A nanobody against a Cannabis fatty acyl-CoA reductase, step by step

The surface this nanobody covers is made of helices, a strand and adjoining loops, where hydrophobic side chains lie among polar and charged ones. It belongs to a fatty acyl-CoA reductase from Cannabis sativa, and the sequence used here may be only part of that protein. All structures and outcomes below are computed, with each verdict coming from a predicted interface rather than a laboratory measurement.

The target sequence is: MELGDLVEYLENKTILITGGAGFVAKMFVEKILRTQPNVKKLYVLLRPSQCNSPPQRFQTQVMEKELFRLLRAKWGKEFDSFIWERVEAVGGDISDENLGIKDAILRDHMFKHIDFIVNCAATTDFFERYNYNKLLLYYLRIIIYIYIY

The starting nanobody is: QVQLQESGGGLVQAGGSLRLSCAASGRTSSIYAMGWFRQAPGKEREFVATIILSDGNTYYTDSVKGRFTISRDNAKNTVYLQMNSLKPDDTAVYYCAALPQSGSGLPREDYYLYWGQGTQVTVSS

Computed backbone of the complex, before any changes:
Amino acid sequence: MELGDLVEYLENKTILITGGAGFVAKMFVEKILRTQPNVKKLYVLLRPSQCNSPPQRFQTQVMEKELFRLLRAKWGKEFDSFIWERVEAVGGDISDENLGIKDAILRDHMFKHIDFIVNCAATTDFFERYNYNKLLLYYLRIIIYIYIY
Amino acid sequence: QVQLQESGGGLVQAGGSLRLSCAASGRTSSIYAMGWFRQAPGKEREFVATIILSDGNTYYTDSVKGRFTISRDNAKNTVYLQMNSLKPDDTAVYYCAALPQSGSGLPREDYYLYWGQGTQVTVSS
């Protein structure tokens, strides 16, 4: 597989990224947004907090971090809109039933439209519990492998 | 950064009307929806209404449906809340708020990242 083919593969794709504020997840989100600006949607799964909503956590723990400096420089005053047009921060926990997503309307919409799941969390039990498209899970592991290695 | 400025609050007799305005400035292109929350003395702040700026779709809490109308003027980066048939129970500080991310969160106070200072609405009997 050539690198150019991989880089264009995510055009118009909807991706769920678990482990949302973790270092690996932040690297993946930054890499996708910088190299695949035509991605349709990134759902970033963030564990809820008493003090901060999922979008508040994404803003402070991800968007404002040094890792995103290249994106901020490239987009300038349009950085926030570029991110928010593509990212939806979602409260949940990969270890919980239905990913811990309590908003049933959001949950049903996401499950209908997600093309890929990138698991940056510690557990893989989620994929077996939901028994979603096994080909999709295999494909996402290839993407993770290429990004890590 | 987005700044929000409310105006239009005041004192009104029950059955009367008021129109609130909220003007947004700064990085307004990052705003998906703008809406109103209110907080009565001694109560939690509650959702009132919101409008999606791109398509004009509106959402209301049940207690204001048919009496309040939210509208937008995208050229001025302003949303309005027309409040008709006001009741003493509508007495509260009304806060304008802006939601940056699309999708979920429309009635969810904690998803709104930008907030105005609030404007007092008092409905006397």
């Amino acid at each position: 597989m050539e690198l150019g083919d991989l880089v264009e593969y995510l055009e118009n794709k909807t991706i769920l990224i678990t482990g949302g504020a973790g270092f690996v997840a932040k690297m993946f989100v930054e890499k996708i947004l910088r190299t695949q600006p035509n991605v349709k949607k990134l759902y970033v799964l963030l564990r809820p907090s008493q003090c901060n909503s999922p979008p508040q956590r994404f803003q402070t723990q991800v968007m404002e971090k040094e890792l995103f400096r290249l994106l901020r420089a490239k987009w300038g005053k349009e950085f926030d809109s570029f991110i928010w047009e593509r990212v939806e921060a979602v409260g949940g926990d990969i270890s919980d039933e239905n990913l811990g997503i309590k908003d049933a309307i959001l949950r049903d919409h996401m499950f209908k439209h997600i093309d890929f799941i990138v698991n940056c969390a510690a557990t893989t039990d989620f994929f077996e519990r939901y028994n979603y498209n096994k080909l999709l899970l295999y494909y996402l592991r290839i993407i993770i492998y290429i990004y890590i290695y | 950064q987005v700044q929000l400025q409310e105006s239009g609050g005041g004192l009104v007799q029950a059955g009367g009307s008021l129109r609130l305005s909220c003007a947004a400035s700064g990085r307004t292109s990052s705003i998906y929806a703008m809406g109103w929350f209110r907080q009565a003395p001694g109560k939690e702040r509650e959702f009132v209404a919101t409008i999606i700026l791109s398509d004009g779709n509106t959402y209301y809490t049940d207690s204001v449906k048919g009496r309040f109308t939210i509208s937008r003027d995208n050229a001025k980066n302003t949303v309005y809340l027309q409040m008709n048939s006001l009741k003493p129970d509508d007495t509260a500080v009304y806060y304008c708020a802006a939601l940056p991310q699309s999708g979920s969160g429309l009635p969810r106070e904690d998803y709104y990242l930008y907030w105005g200072q609030g404007t007092q609405v008092t409905v006397s009997s």

Residues are numbered sequentially along each chain, not by an antibody scheme. Each step makes substitutions in the binding loops CDR1 or CDR3 of the best design so far and is compared with that design. Substitutions carry forward only if the variant scores above it.

What does Ser29His/Leu113Tyr do? In CDR1, Ser29 only grazes the target's Ser81, while Leu113 in CDR3 rests against the target's Gln56. The variant scores below the starting design. It cannot be placed reliably on the target, so there are no contacts to show which substitution is responsible.

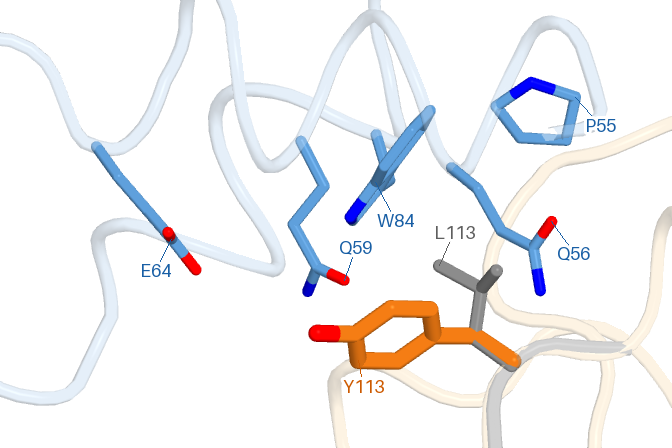
Leu113Tyr near target Pro55, Gln56, Gln59 and Trp84, with the old side chain in gray, the new one in orange and target residues in blue. In every panel, a dashed line is a polar contact in that particular model; the text follows the consensus of the predictions, so the two can differ.

How does Arg27Ser/Ser30Gln/Leu113Ile fare? In CDR1, Arg27 forms a salt bridge with target Asp80 and Ser30 lies against target Asp80 and Ser81, while Leu113 touches target Gln56. Predicted binding is reduced, and the placement is again uncertain. Removing the salt bridge may contribute, but the three effects cannot be separated.

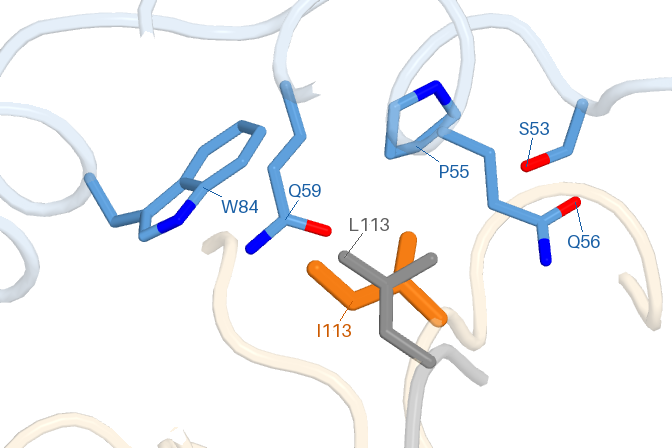
Leu113Ile beside target Pro55, Gln56, Gln59 and Trp84.

What about Ser30Tyr/Ser104Pro? Ser30 sits against target Asp80 and Ser81. Ser104, in CDR3, hydrogen-bonds to target Glu88 through both backbone and side chain, and touches target Leu106. Predicted binding is improved, and both substitutions are kept. Tyr30 now also reaches target Trp84, and Pro104 gives up the hydrogen bonds but lies against target Leu106 and His109. The binder's Arg108 gains a salt bridge to target Asp103, although some contact with target Ser53 and Pro55 is lost. Added nonpolar contact plausibly favors the pair.

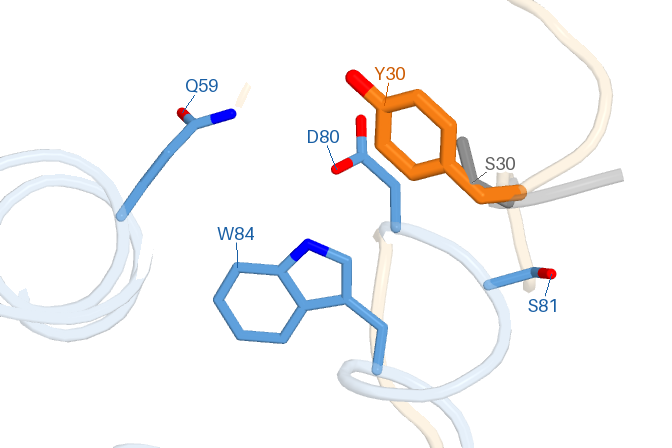
Ser30Tyr with target Asp80, Ser81 and Trp84.

What happens with Gln101His/Tyr111Arg, both in CDR3? Gln101 touches target Trp84 and Glu88 and hydrogen-bonds to the backbone of target Ala89, while Tyr111 leans on target Leu106. The pair scores below the best design so far. His101 bonds instead to the target backbone at Trp84 and Val87, and Arg111 forms a salt bridge with target Glu88. Hydrogen bonds to target Lys41 and Ser53 disappear, which may outweigh that gain.

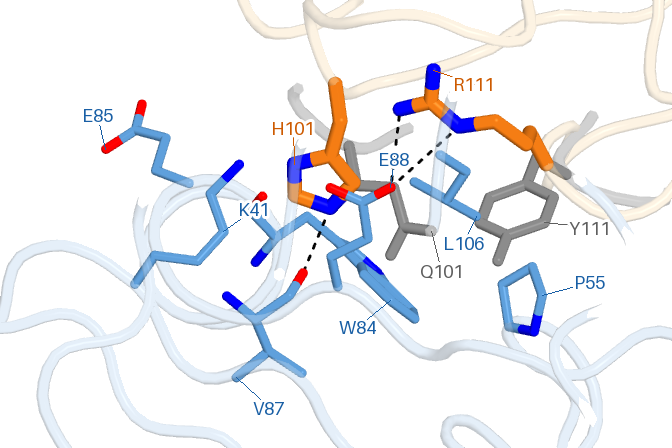
Gln101His/Tyr111Arg among target Trp84, Val87, Glu88 and Leu106.

Does Gly103Asn make a difference, at a CDR3 glycine that just brushes target Glu88? The variant is predicted to bind more tightly and becomes the best design so far. Asn103 makes only glancing contact with target Glu88, Ala89 and Leu106, but the nanobody shifts. Its Arg27 and Ser29 engage target Glu85, while its Pro104 leaves target Leu106 and His109. Since glycine is unusually flexible, the benefit may come from a change in the loop's preferred shape.

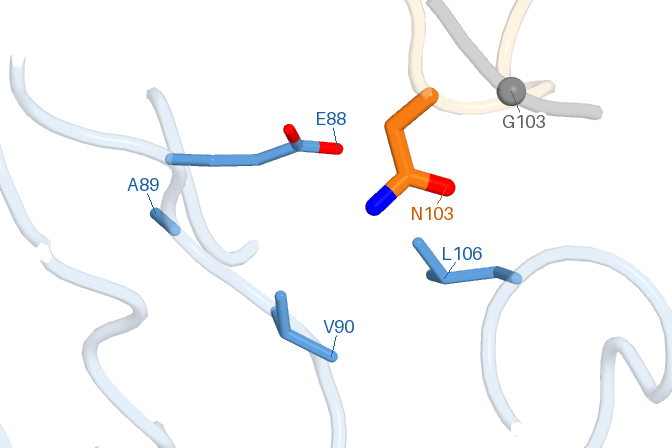
Gly103Asn near target Glu88, Ala89, Val90 and Leu106.

What does Gln101His do alone? Gln101 now sits among target Pro55, Trp84, Glu88 and Ala89, still bonded to the Ala89 backbone. Predicted binding is greatly reduced, and no dependable arrangement of the complex emerges. In this version of the loop, a rigid ring may fit poorly where flexible glutamine is accommodated.

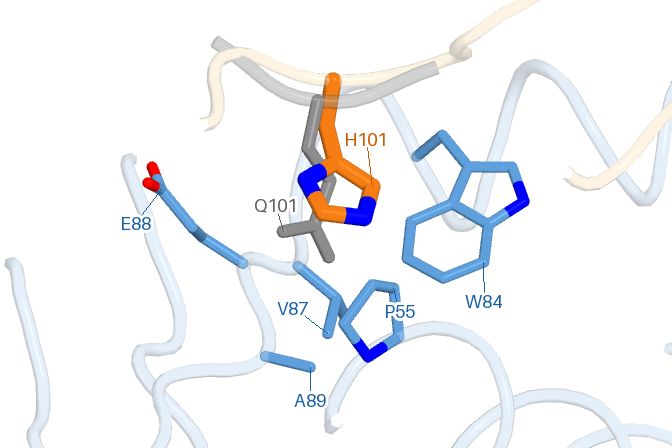
Gln101His with target Pro55, Trp84, Glu88 and Ala89.

And Tyr111Leu, now that the tyrosine lies along target Ser53, Pro54 and Pro55? This variant scores far below the best design so far, with its position on the target unresolved. Aromatic rings often stack well against proline, and branched leucine may be unable to reproduce that flat contact.

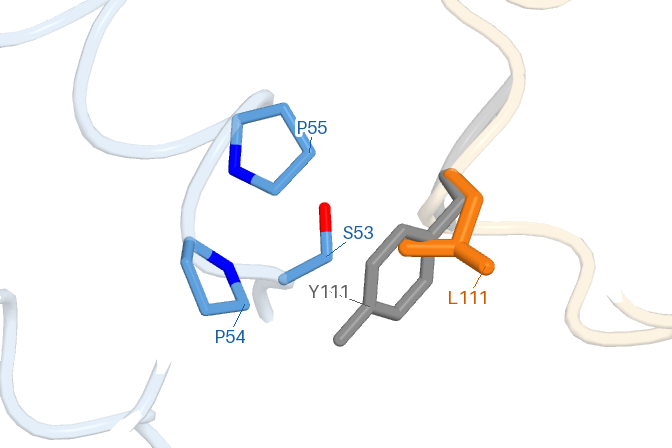
Tyr111Leu beside target Ser53, Pro54 and Pro55.

How does Tyr111Arg do against the same stretch of target, Ser53 to Pro55? It is predicted to bind much more weakly, again without a trustworthy placement. Neither a branched hydrophobic side chain nor a long charged one stands in for tyrosine, suggesting that the ring matters while this position faces the prolines.

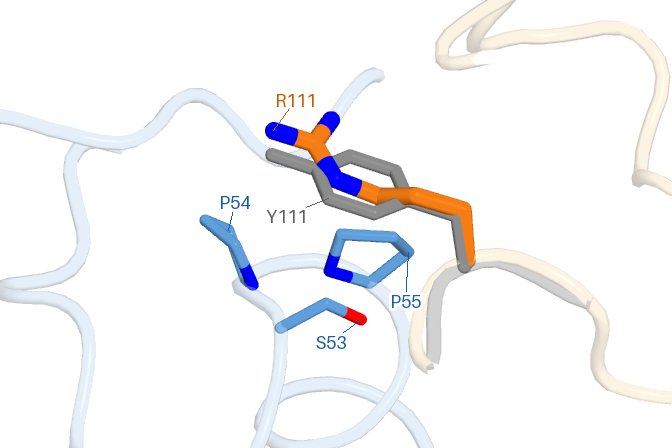
Tyr111Arg beside target Ser53, Pro54 and Pro55.

What comes of Ile31Leu/Gln101His/Gly105Ser? Ile31 in CDR1 and Gly105 in CDR3 have no consistent target contact, while Gln101 occupies its site among target Pro55, Trp84, Glu88 and Ala89. Predicted binding is sharply reduced. The complex is too uncertain to read contacts from, but the result resembles that of Gln101His alone.

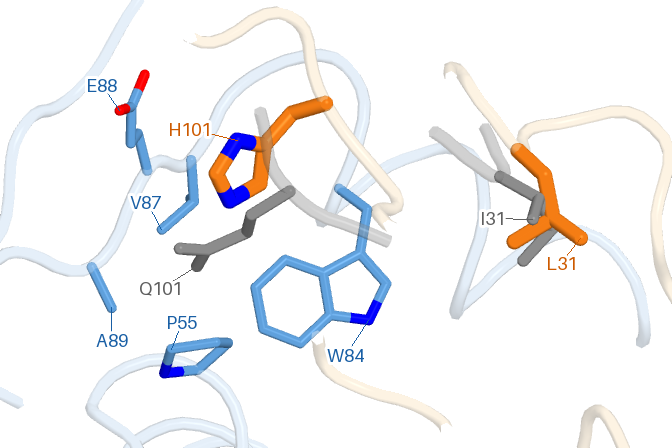
Gln101His and Ile31Leu, shown with target Pro55, Trp84, Glu88 and Ala89.

What comes of Leu99Ser/Gln101His/Gly105Ser? Leu99 in CDR3, like Gly105, has no lasting target contact, and Gln101 starts from the same site. This combination scores above the best design so far, and all three substitutions carry forward. His101 touches target Pro55, Trp84 and Glu88 and retains the bond to the Ala89 backbone. The nanobody shifts, its CDR1 leaves target Glu85, and its Ser105 and Tyr111 hydrogen-bond to target Asp103.

Ser99 makes no consistent target contact either. It may let the loop settle in a way that accommodates histidine, although this variant also differs from the previous one in retaining Ile31.

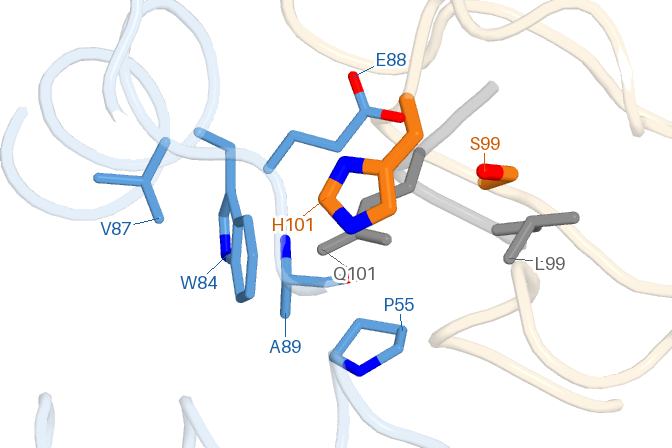
Gln101His and Leu99Ser, shown with target Pro55, Trp84, Glu88 and Ala89.

Does Pro107Asp matter, at a CDR3 position with no regular partner on the target? Predicted binding is improved, so the aspartate stays. It finds no partner either, and the contacts do not explain the gain. One possibility is that removing proline's backbone constraint helps the loop.

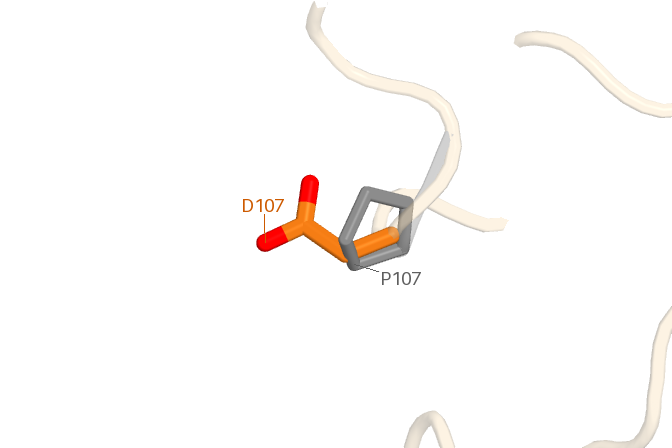
Pro107Asp, with no target residue close enough to be drawn.

What is the effect of Arg27Lys/Ser29Asp/Tyr30Gln? Arg27 touches target Lys77, bonds to its backbone and forms a salt bridge with target Glu78. Ser29 grazes target Ser81, and Tyr30 covers target Asp80, Ser81 and Trp84. The variant is predicted to bind far more weakly. Yet Lys27 pairs with target Asp80, Asp29 bonds to target Ser81, and Gln30 bonds to target Asp80 and Trp84. Such polar contacts compete with water and may not repay the loss of the ring and the arginine's interactions.

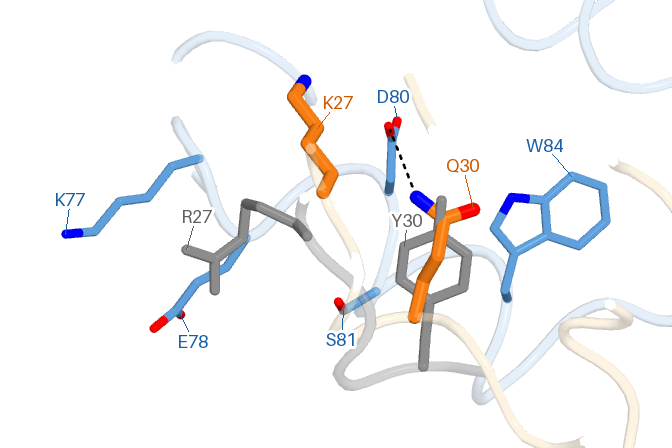
Tyr30Gln and Arg27Lys with target Lys77, Glu78, Asp80, Ser81 and Trp84.

How about Asn103Lys? By now the binder's Asn103 hydrogen-bonds to target Glu88 and lies against both it and target Leu106. The lysine variant scores below the best design so far. Lys103 keeps both neighbors and forms a salt bridge with the glutamate, but the binder's Ser105 loses its bond to target Asp103. The longer side chain may disturb the adjoining loop.

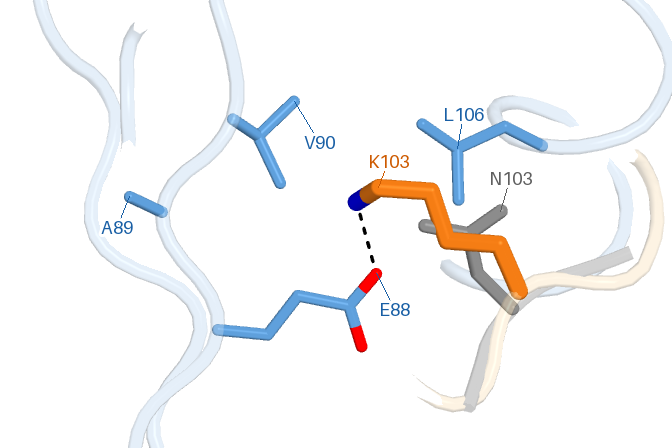
Asn103Lys near target Glu88, Ala89, Val90 and Leu106.

What does Tyr30Leu do, where tyrosine spans target Asp80, Ser81 and Trp84? Predicted binding is greatly reduced, and the nanobody has no well-defined placement. Hydrophobic character alone seems insufficient here, so tyrosine's reach, flat shape or hydroxyl probably counts.

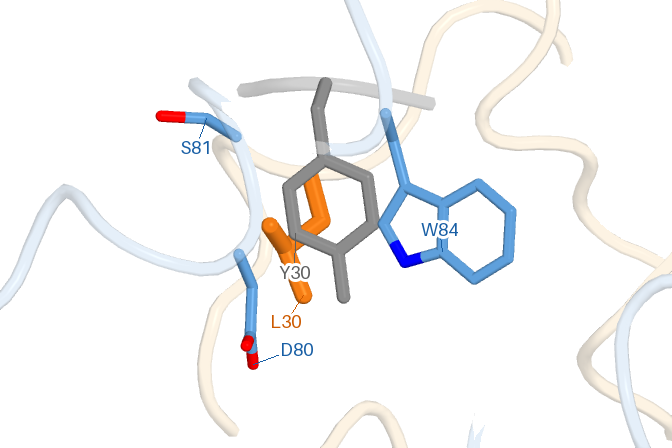
Tyr30Leu beside target Asp80, Ser81 and Trp84.

How does Tyr111Arg fare in the present design, where the tyrosine bonds to target Asp103 and touches target Leu106? It is predicted to bind more tightly, and the arginine is kept. Arg111 lies against target Leu106 and Glu88 and forms a salt bridge with the latter, while the binder's Asn103 gives up its bond to that glutamate and its contact with the leucine.

Context probably explains the reversal, since arginine no longer replaces a ring resting on the target's prolines. The same salt bridge appears in the lower-scoring Gln101His/Tyr111Arg step, so its value seems to depend on the surrounding loop too.

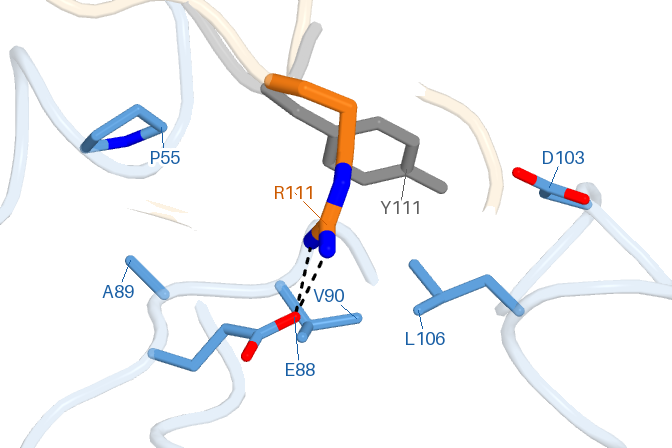
Tyr111Arg among target Pro55, Glu88, Asp103 and Leu106.

What follows from Ser29Gln/Tyr30Phe/Ser105Ala? Ser29 hydrogen-bonds to target Ser81, Tyr30 rests on target Asp80, Ser81 and Trp84, and Ser105 bonds to target Asp103. The variant scores far below the best design so far. Phe30 retains the ring's contacts, but both serine bonds vanish, and the binder's Asp107 comes close to the like-charged target Asp103. Lost bonds and repulsion are plausible causes, though no substitution is isolated.

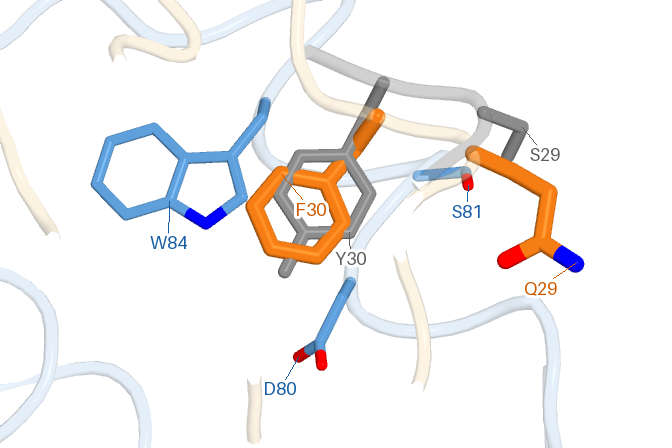
Tyr30Phe and Ser29Gln with target Asp80, Ser81 and Trp84.

What about Pro100Leu, at a CDR3 proline that rests against target Trp84? Predicted binding is much reduced, with no reliable model of the complex. Proline may both fit the tryptophan's ring and hold the backbone in a shape that positions the binder's neighboring His101.

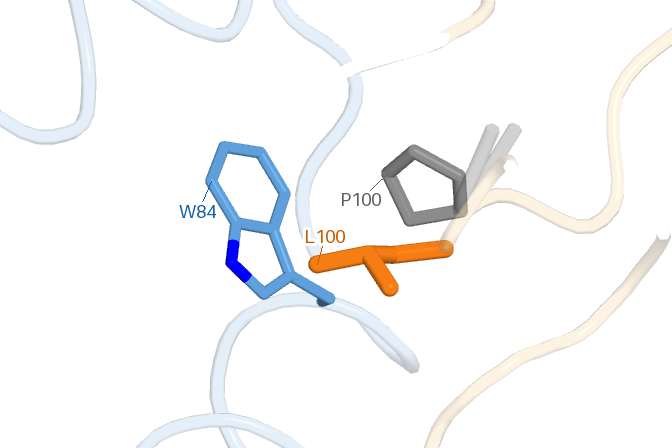
Pro100Leu next to target Trp84.

Does Tyr112Trp change anything, given that this CDR3 tyrosine bonds to target Ser53 through its backbone? The variant is predicted to bind more weakly. That bond survives, but the binder's Asp110 loses contact with target Pro54, and its Arg27 sits near the positive charge of target Lys77. The bulkier ring may act indirectly, by altering how the nanobody sits.

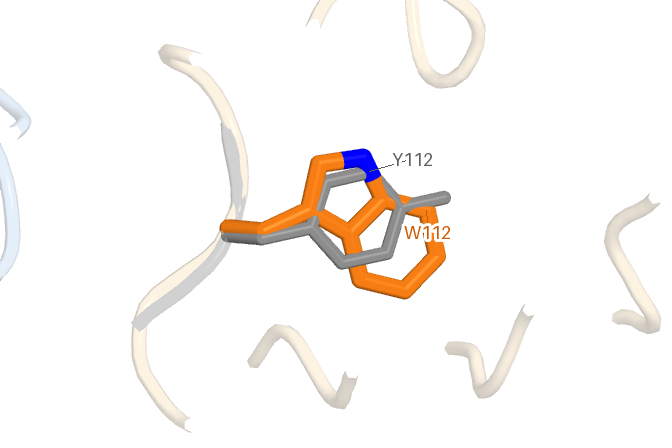
Tyr112Trp, with no target residue close enough to be drawn.

The best design overall carries Ser30Tyr/Leu99Ser/Gln101His/Gly103Asn/Ser104Pro/Gly105Ser/Pro107Asp/Tyr111Arg. It scores far above the starting nanobody, and its interface is predicted with confidence.

Its sequence is: QVQLQESGGGLVQAGGSLRLSCAASGRTSYIYAMGWFRQAPGKEREFVATIILSDGNTYYTDSVKGRFTISRDNAKNTVYLQMNSLKPDDTAVYYCAASPHSNPSLDREDRYLYWGQGTQVTVSS

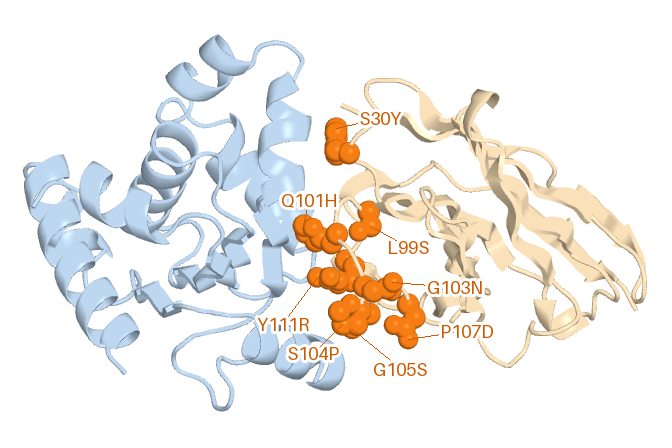
The whole final complex, with the target in pale blue, the binder in pale orange and the side chains that differ from the start as orange spheres.

The predictions favor a binder that surrounds the target's Trp84 with rings and nonpolar side chains, here Tyr30, Pro100, His101 and Leu113. Binder position 101 also hydrogen-bonds to the target's Ala89 backbone in every retained design, using glutamine at first and histidine only in company with Ser99 and Ser105. The binder's Pro104 covers a second patch, formed by target Ile105, Leu106 and His109.

Around these contacts, the predictions favor hydrogen-bond donors and positive charges facing the target's acids: Ser105 and Arg108 for target Asp103, and Arg111 for target Glu88 once the loop suits it. While position 111 faces the target's prolines, tyrosine is preferred. Asn103 and Asp107 in the binder also improve predicted binding, perhaps through loop shape.

The changes to avoid, by these predictions, are leucine in place of the rings at binder positions 30, 100 and 111, lysine at 103, tryptophan at 112, and removing the hydroxyls at 29, 30 and 105 together. A new salt bridge is no guarantee of tighter predicted binding, and a substitution has to be judged in the loop that will carry it.